# Design review: a nanobody against a DUF493 protein

The target is a DUF493 domain-containing protein from a Lentisphaerota bacterium.

Target sequence: MIKLNMPDVTPGKPEIIFPTSWSYRAVVDAANGSVLENLNRILEKYGYQERFAAGNASSGQRYKSFHVTVQLPSRAVMNELGKALGEVEGVKFLL

Starting nanobody, numbered sequentially along the chain: EVQLVESGGGLVQPGGSLRLSCAASGRIDPGDALAWFRQAPGQEREFVAGIQLFYDLTLYADSVRGRFTNSRDNSKNTLYLQMNSLRAEDTAVYYCAAIRFDYDSDTGSETLKFYWGQGTLVTVSS

A model of the two together, with the target as the first chain:
């Protein structure tokens, strides 16, 4: 069954109209050197050509961030990809 | 802005249970993460559990997985940490935290910010 293309109205979350351009921001322990490659492997698995790049999130702190912007077709894909990225070993937060 | 107040710490025997609460007030954005950290004497503050509601994402440190449950009461803006099967190594001050990127208009960039509560002491001892 094909669902109607309606705004996602979830309590406490912003209303989003799909498809949308979306930015994922992964916060990782600065000492972890392999997380970037693993994050990008998830993007490749989902068919995205975009790759994470270093952000300007943490000024000399224990944590650093990686950012990517992708086109998302639905809330379900947004959540599915977000969970996969957030579960990469070494990721502390996905913001 | 955001204020975080932890409660529910105390003395408990090994194998016992405690439930920590974190009352959050002020600004909490949907994109924020809410988390528990802990700090044992002589150690760095370490991540325990986190919730990111926007992606329906809940994460746990390996050392607590299966024993601790992180949850949120949306109606009261309160974060809970149910701690079961407690061990001596769980002894620590437990901190609630809100984590977000805040835009700094002076620099034109977003900065990763941690907003901490005051902490609540959990002691697991015979």
């Amino acid at each position: 069954m094909i669902k109607l293309n309606m705004p996602d109205v979830t309590p406490g979350k912003p209303e989003i109209i799909f498809p949308t351009s979306w930015s994922y921001r992964a916060v990782v322990d600065a000492a972890n050197g392999s997380v970037l490659e693993n994050l990008n492997r998830i993007l490749e698995k989902y068919g995205y050509q975009e790759r994470f790049a270093a952000g300007n999130a943490s000024s000399g702190q224990r944590y650093k961030s990686f950012h990517v912007t992708v086109q998302l077709p639905s809330r379900a894909v947004m959540n599915e990809l977000g969970k996969a990225l957030g579960e990469v070993e070494g990721v502390k937060f996905l913001l | 802005e955001v204020q975080l107040v932890e409660s529910g710490g105390g003395l408990v025997q090994p194998g016992g249970s405690l439930r920590l609460s974190c009352a959050a007030s002020g600004r909490i954005d949907p994109g924020d993460a809410l988390a528990w950290f802990r700090q044992a004497p002589g150690q760095e503050r370490e991540f325990v559990a986190g919730i990111q509601l926007f992606y329906d994402l809940t994460l746990y440190a390996d050392s607590v997985r299966g024993r601790f449950t992180n949850s949120r009461d949306n109606s009261k803006n309160t974060l809970y940490l149910q701690m079961n099967s407690l061990r001596a190594e769980d002894t620590a001050v437990y901190y609630c935290a809100a984590i977000r990127f805040d835009y700094d208009s002076d620099t034109g960039s977003e900065t990763l910010k941690f907003y901490w509560g005051q902490g609540t002491l959990v002691t697991v001892s015979s």

Every structure and binding effect described here is predicted by computation, not measured.

## 1. Mutant D56E

D56E, in CDR2, is predicted to destabilize the complex. Asp56 has a backbone hydrogen bond with target Lys83, whereas Glu56 finds no lasting partner and the nanobody shifts. Charge is conserved, so the extra length may be the problem in this setting. The starting design remains the parent sequence, which is replaced only when a mutant betters it.

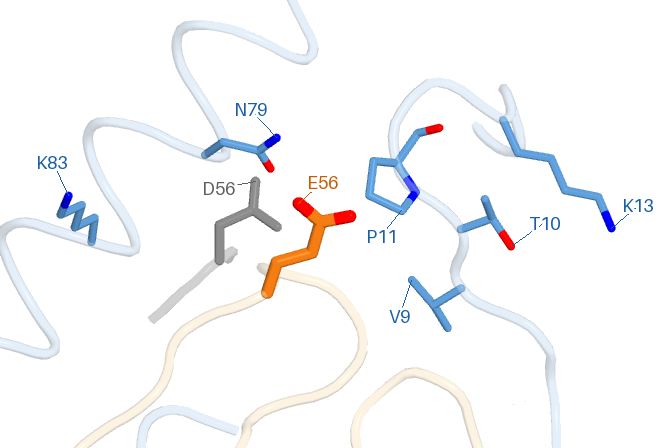
D56E near target Lys13, Asn79 and Lys83, with the old side chain gray, the new one orange and target residues blue. These views use one predicted model apiece and draw its polar contacts as dashes; only those that persist from model to model count as bonds in the text.

## 2. Mutant F114R

With F114R in CDR3, predicted binding is sharply reduced. Phe114 rests against target Tyr63 and Phe93, and the mutant cannot be placed reliably. A charged side chain probably suits this aromatic patch poorly.

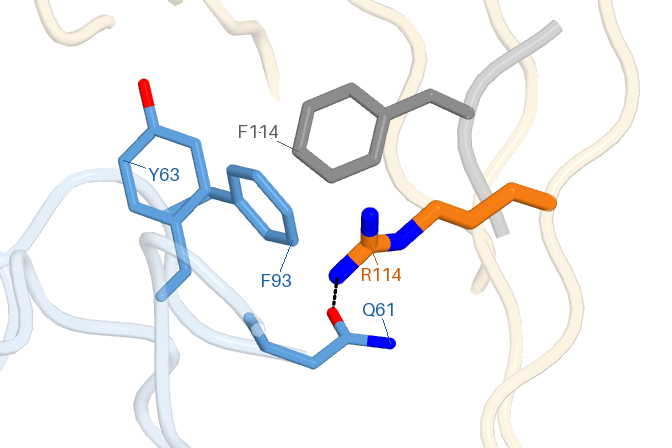
F114R beside target Tyr63 and Phe93.

## 3. Mutant Y55F

Y55F removes a hydroxyl from CDR2, and the modelled interface deteriorates. Tyr55 hydrogen-bonds to target Trp22 and touches Tyr24, Met78, Gly82 and Leu94. Phe55 lies against Trp22, Tyr24 and Met78 but cannot make that bond. New contacts from nearby binder residues do not compensate, suggesting that the hydroxyl helps seat the ring.

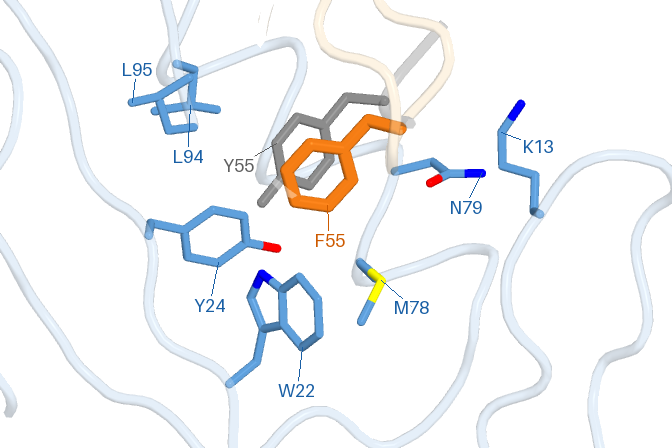
Y55F among target Trp22, Tyr24, Met78 and Leu94.

## 4. Mutant Y55G

Y55G is predicted to destabilize the complex severely. Without a side chain, position 55 loses both its packing and its bond to target Trp22, and only grazes Arg75, Met78 and Asn79 in a shifted pose. The penalty exceeds that of Y55F, so the ring appears to matter too.

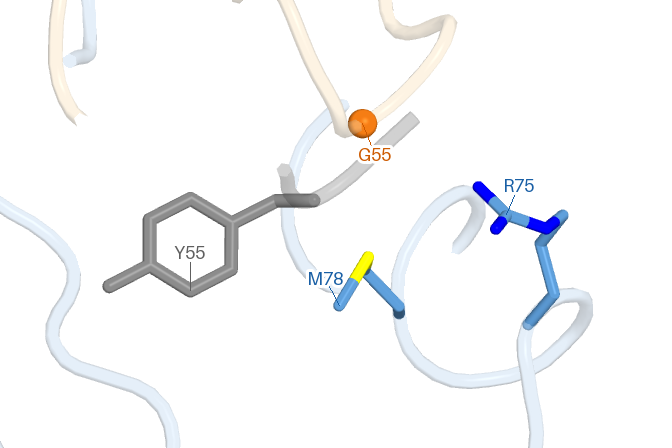
Y55G near target Arg75 and Met78, with the old binder laid onto the new pose.

## 5. Mutant A35V + L112K

Pairing A35V in CDR1 with L112K in CDR3 greatly reduces predicted binding. In the parent sequence, Ala35 meets target Phe93 and Leu112 meets target Val27; the mutant has no dependable pose. Valine could crowd the first contact and lysine could bring charge into the second, but their effects cannot be separated.

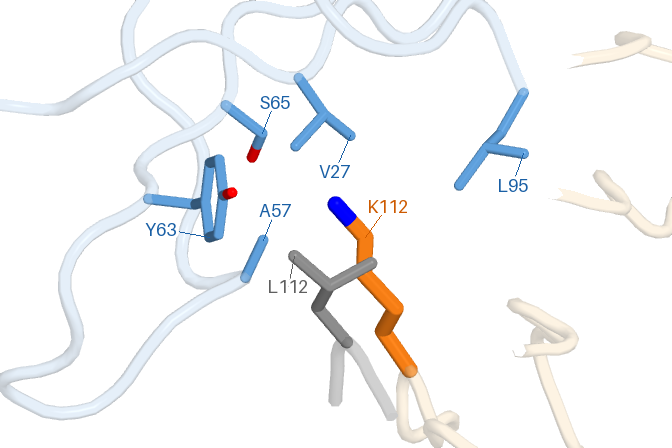
L112K near target Val27 and Tyr63, with the mutant laid onto the earlier design's pose.

## 6. Mutant L57F

L57F, in CDR2, is predicted to stabilize the complex. Leu57 touches only target Lys83, while Phe57 extends across Asn79, Gly82 and Lys83. The broad ring probably covers this helix better, helped by the room its glycine leaves. Binder Leu59 also reaches target Gly86, though binder Tyr55 gives up Gly82. This mutant becomes the parent sequence.

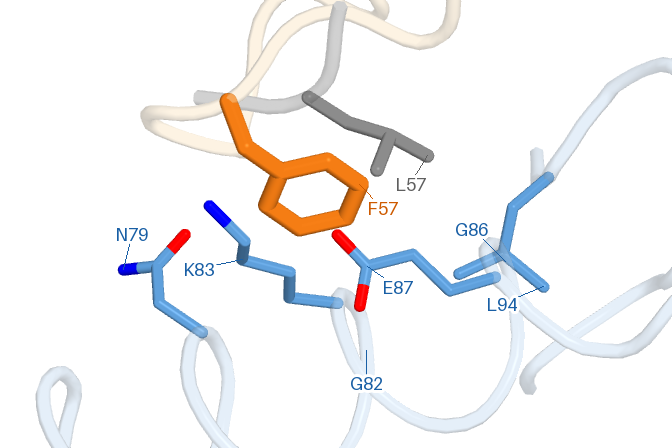
L57F alongside target Asn79, Gly82, Lys83 and Gly86.

## 7. Mutant F54W

Predicted binding is reduced by the CDR2 swap F54W. Both rings contact target Pro14, Ile16 and Trp22, and the backbone hydrogen bond with Arg75 persists. The contacts do not explain the loss.

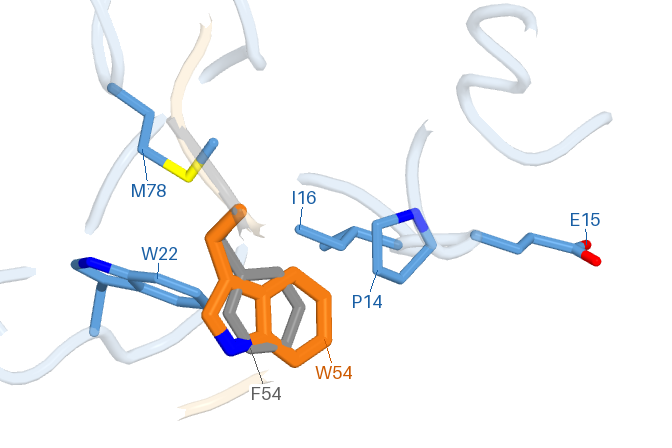
F54W beside target Pro14, Ile16 and Trp22.

## 8. Mutant D56E + I99V

When D56E is combined with I99V in CDR3, the modelled interface improves. Asp56, which in this parent sequence contacts target Asn79, gives way to a glutamate that forms a salt bridge with target Lys13. Val99 keeps isoleucine's contact with target Phe93. Elsewhere, binder Phe101 gains target His67, while binder Asp62 approaches the like-charged target Glu89.

The salt bridge is a plausible benefit, but D56E alone was unfavorable before Phe57 arrived and I99V is not tested alone, so neither can take the credit. Both swaps are carried forward.

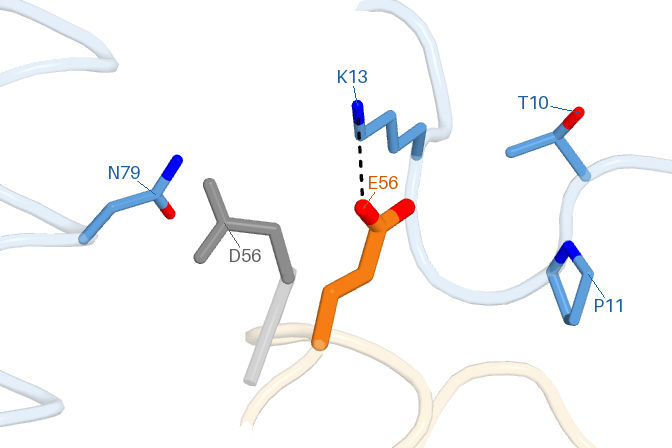
D56E near target Lys13 and Asn79.

## 9. Mutant L53H + Y55D

The CDR2 swaps L53H and Y55D together leave predicted binding much reduced. Leu53 only brushes target Gly12, whereas His53, in a shifted pose, hydrogen-bonds to target Trp22 and touches Leu95. Asp55 abandons tyrosine's partners for target Lys13. A bond to Trp22 from another position apparently cannot stand in for the tyrosine.

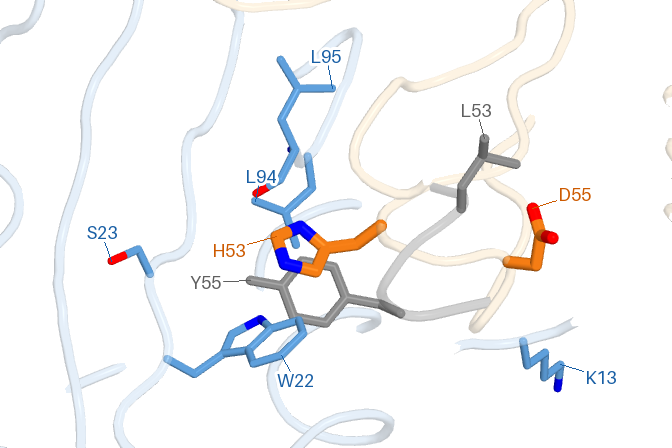
Y55D and L53H near target Lys13, Trp22 and Leu95, with the old binder laid onto the new pose.

## 10. Mutant F57L + F101I

With F57L and the CDR3 swap F101I, the modelled interface deteriorates markedly. Leu57 keeps target Lys83 and Leu94 but loses Gly82 and Gly86. Phe101 spans the target's strands at Arg25, Val27, Ser65, His67 and Leu95, of which Ile101 retains only Arg25 and Leu95. The nanobody moves, and lost coverage at either site could be responsible.

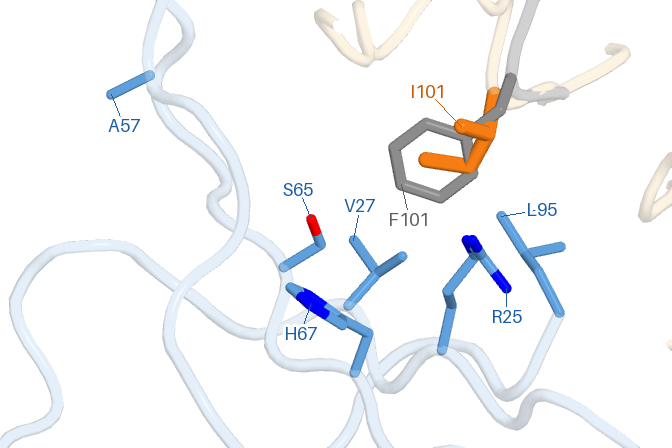
F101I facing target Arg25, Val27, Ser65, His67 and Leu95.

## 11. Mutant I28T + E110D

I28T in CDR1 plus E110D in CDR3 is predicted to destabilize the complex. Position 28 has no persistent target contact in either form. Glu110 makes a salt bridge with target Arg25, while the shorter Asp110 merely skims target Asn56. Losing the bridge is the likelier cause, although I28T could alter its own loop.

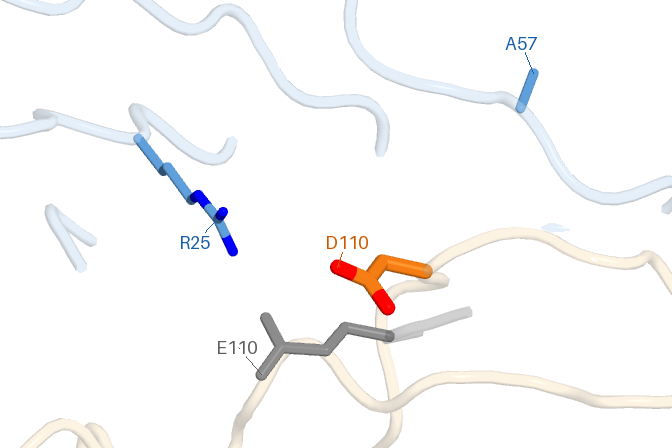
E110D near target Arg25 and Ala57.

## 12. Mutant L59M + S109V

Predicted binding falls steeply with L59M in CDR2 and S109V in CDR3. Leu59 contacts target Gly86 and Val91, but Met59 holds only Gly86. Val109 presses against target Asn56, which serine scarcely reaches. Either a poorer fit for methionine or a nonpolar group beside an amide might contribute, but these modest changes hardly explain so large a loss.

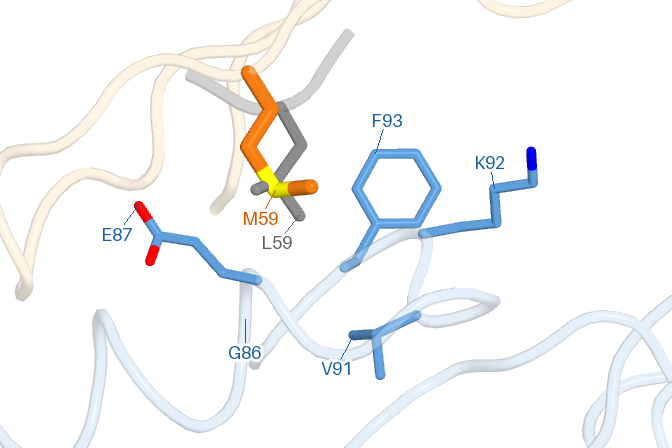
L59M beside target Gly86, Val91 and Lys92.

## 13. Mutant Y55W + V99Y

Y55W and V99Y enlarge two side chains and are predicted to destabilize the complex strongly. Trp55 touches target Leu94 and Leu95 but loses Tyr24 and the bond to Trp22. Tyr99 keeps target Phe93 and adds Leu95, yet the pose changes and binder Ala33 and Ala35 both lose Phe93. The added bulk may push these small residues away.

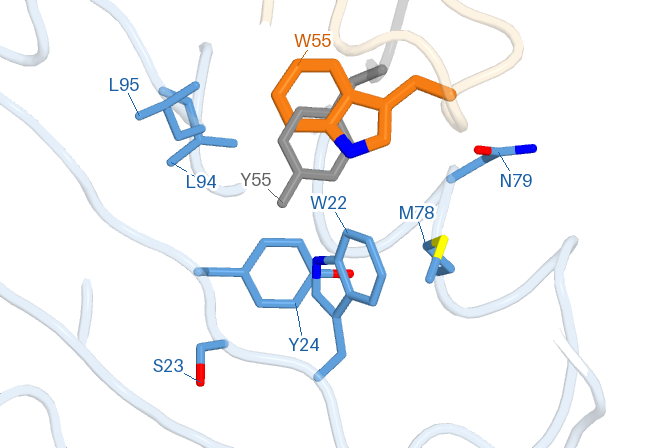
Y55W among target Trp22, Tyr24, Leu94 and Leu95.

## 14. Mutant Y55W + F57L

When Y55W accompanies F57L, the modelled interface deteriorates substantially. Trp55 lies against target Trp22, Tyr24, Met78 and Leu94, hydrogen-bonding to the Leu94 backbone instead of Trp22. Leu57 all but leaves the helix that Phe57 covers. As the nanobody shifts, its Phe114 loses target Phe93, so ample packing at position 55 seems unable to offset the wider losses.

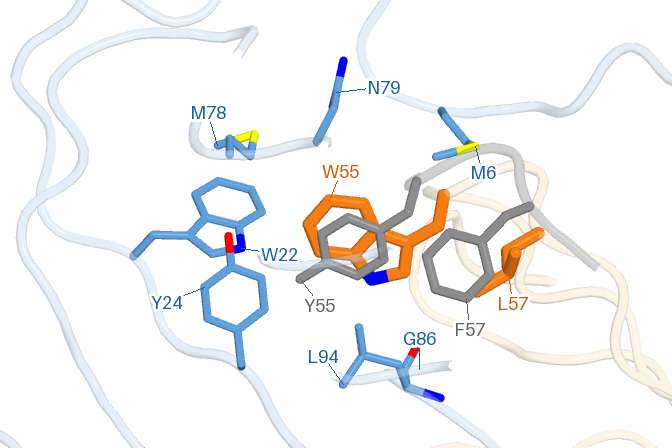
Y55W and F57L near target Trp22, Tyr24, Met78, Gly86 and Leu94.

## 15. Mutant G26Y + F54T

G26Y in CDR1, together with F54T, reduces predicted binding. Neither residue at position 26 steadily engages the target. Phe54 sits among target Pro14, Ile16, Trp22, Arg75 and Met78, while Thr54 reaches only Trp22. Underfilling this largely nonpolar site is the probable cause, though the swap is not isolated.

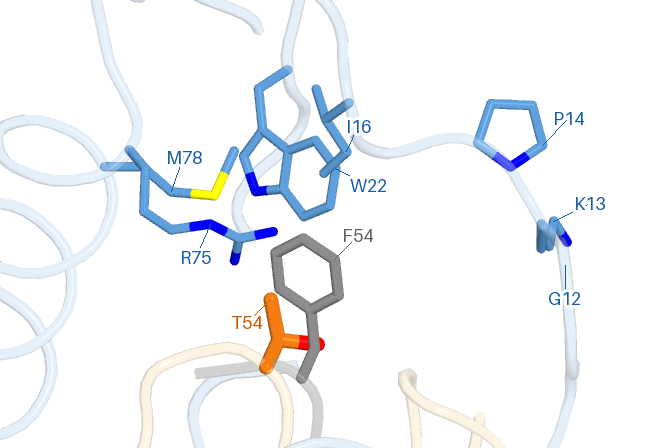
F54T among target Pro14, Ile16, Trp22, Arg75 and Met78.

## 16. Mutant G31R

With G31R in CDR1, predicted binding is improved. Gly31 makes only glancing contact with target Leu95. Arg31 lies against target Trp22 and hydrogen-bonds to the backbones of Ser23 and Leu95, and binder Tyr55 also gains Leu95. Arginine's reach and hydrogen-bond donors seem to outweigh repulsion from nearby target Arg25. The swap joins the parent sequence.

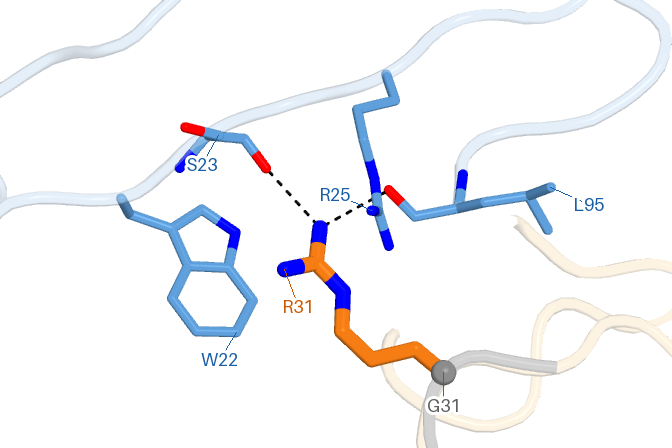
G31R beside target Trp22, Ser23, Arg25 and Leu95.

## 17. Mutant Y55S

The modelled interface deteriorates sharply with Y55S. Serine loses tyrosine's contacts with target Trp22, Tyr24, Leu94 and Leu95, and just brushes Asn79. In the altered pose, binder Arg31 loses its bond to target Leu95, and binder Leu59 leaves target Val91 and Lys92. A hydroxyl seems of little use here without the ring to position it.

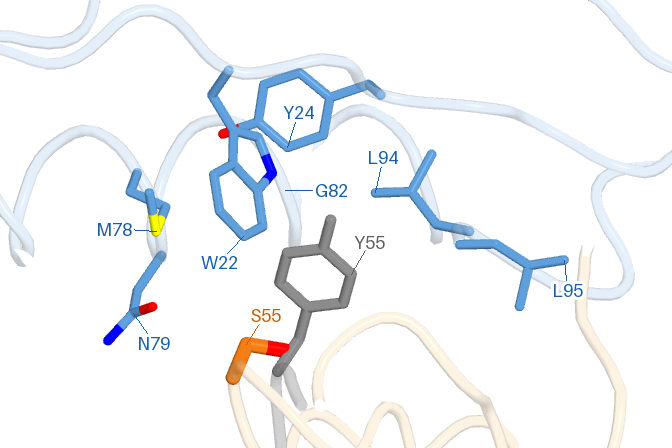
Y55S near target Trp22, Tyr24, Asn79, Leu94 and Leu95.

## What this target wants from a binder

The best design carries G31R, D56E, L57F and I99V. Its predicted binding is greatly improved over the start, and its interface is modelled with confidence.

Best sequence: EVQLVESGGGLVQPGGSLRLSCAASGRIDPRDALAWFRQAPGQEREFVAGIQLFYEFTLYADSVRGRFTNSRDNSKNTLYLQMNSLRAEDTAVYYCAAVRFDYDSDTGSETLKFYWGQGTLVTVSS

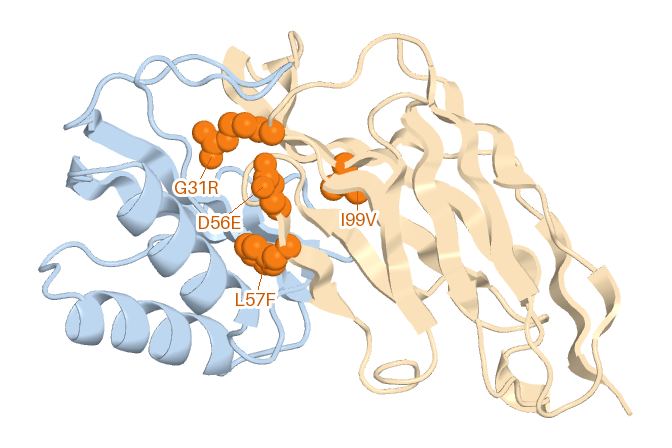
The whole final complex, with the target pale blue, the binder pale orange and the side chains changed from the start as orange spheres.

The predictions favor an aromatic CDR2. Tyr55 has the firmest support, pairing ring contacts with a hydrogen bond to target Trp22. Phe57 covers the target helix around Gly82, and Phe54 fits the site by target Pro14 and Ile16. A second nonpolar cluster surrounds target Phe93, made of the binder's small Ala33, Ala35 and Val99 and its aromatic Phe37, Phe47 and Phe114. Binder Phe101 and Leu112 cover target Val27, and binder Leu59 meets target Val91.

For polar contacts, the models favor long side chains: Arg31 reaching the target backbone and, less certainly, Glu56 and Glu110 pairing with target Lys13 and Arg25 respectively.

Single swaps argue against replacing Tyr55, enlarging Phe54 or putting arginine at 114. Paired swaps suggest, more tentatively, avoiding smaller residues at 54, 101 and 110, extra bulk at 35 and 99, charge at 112, and Met59 combined with Val109.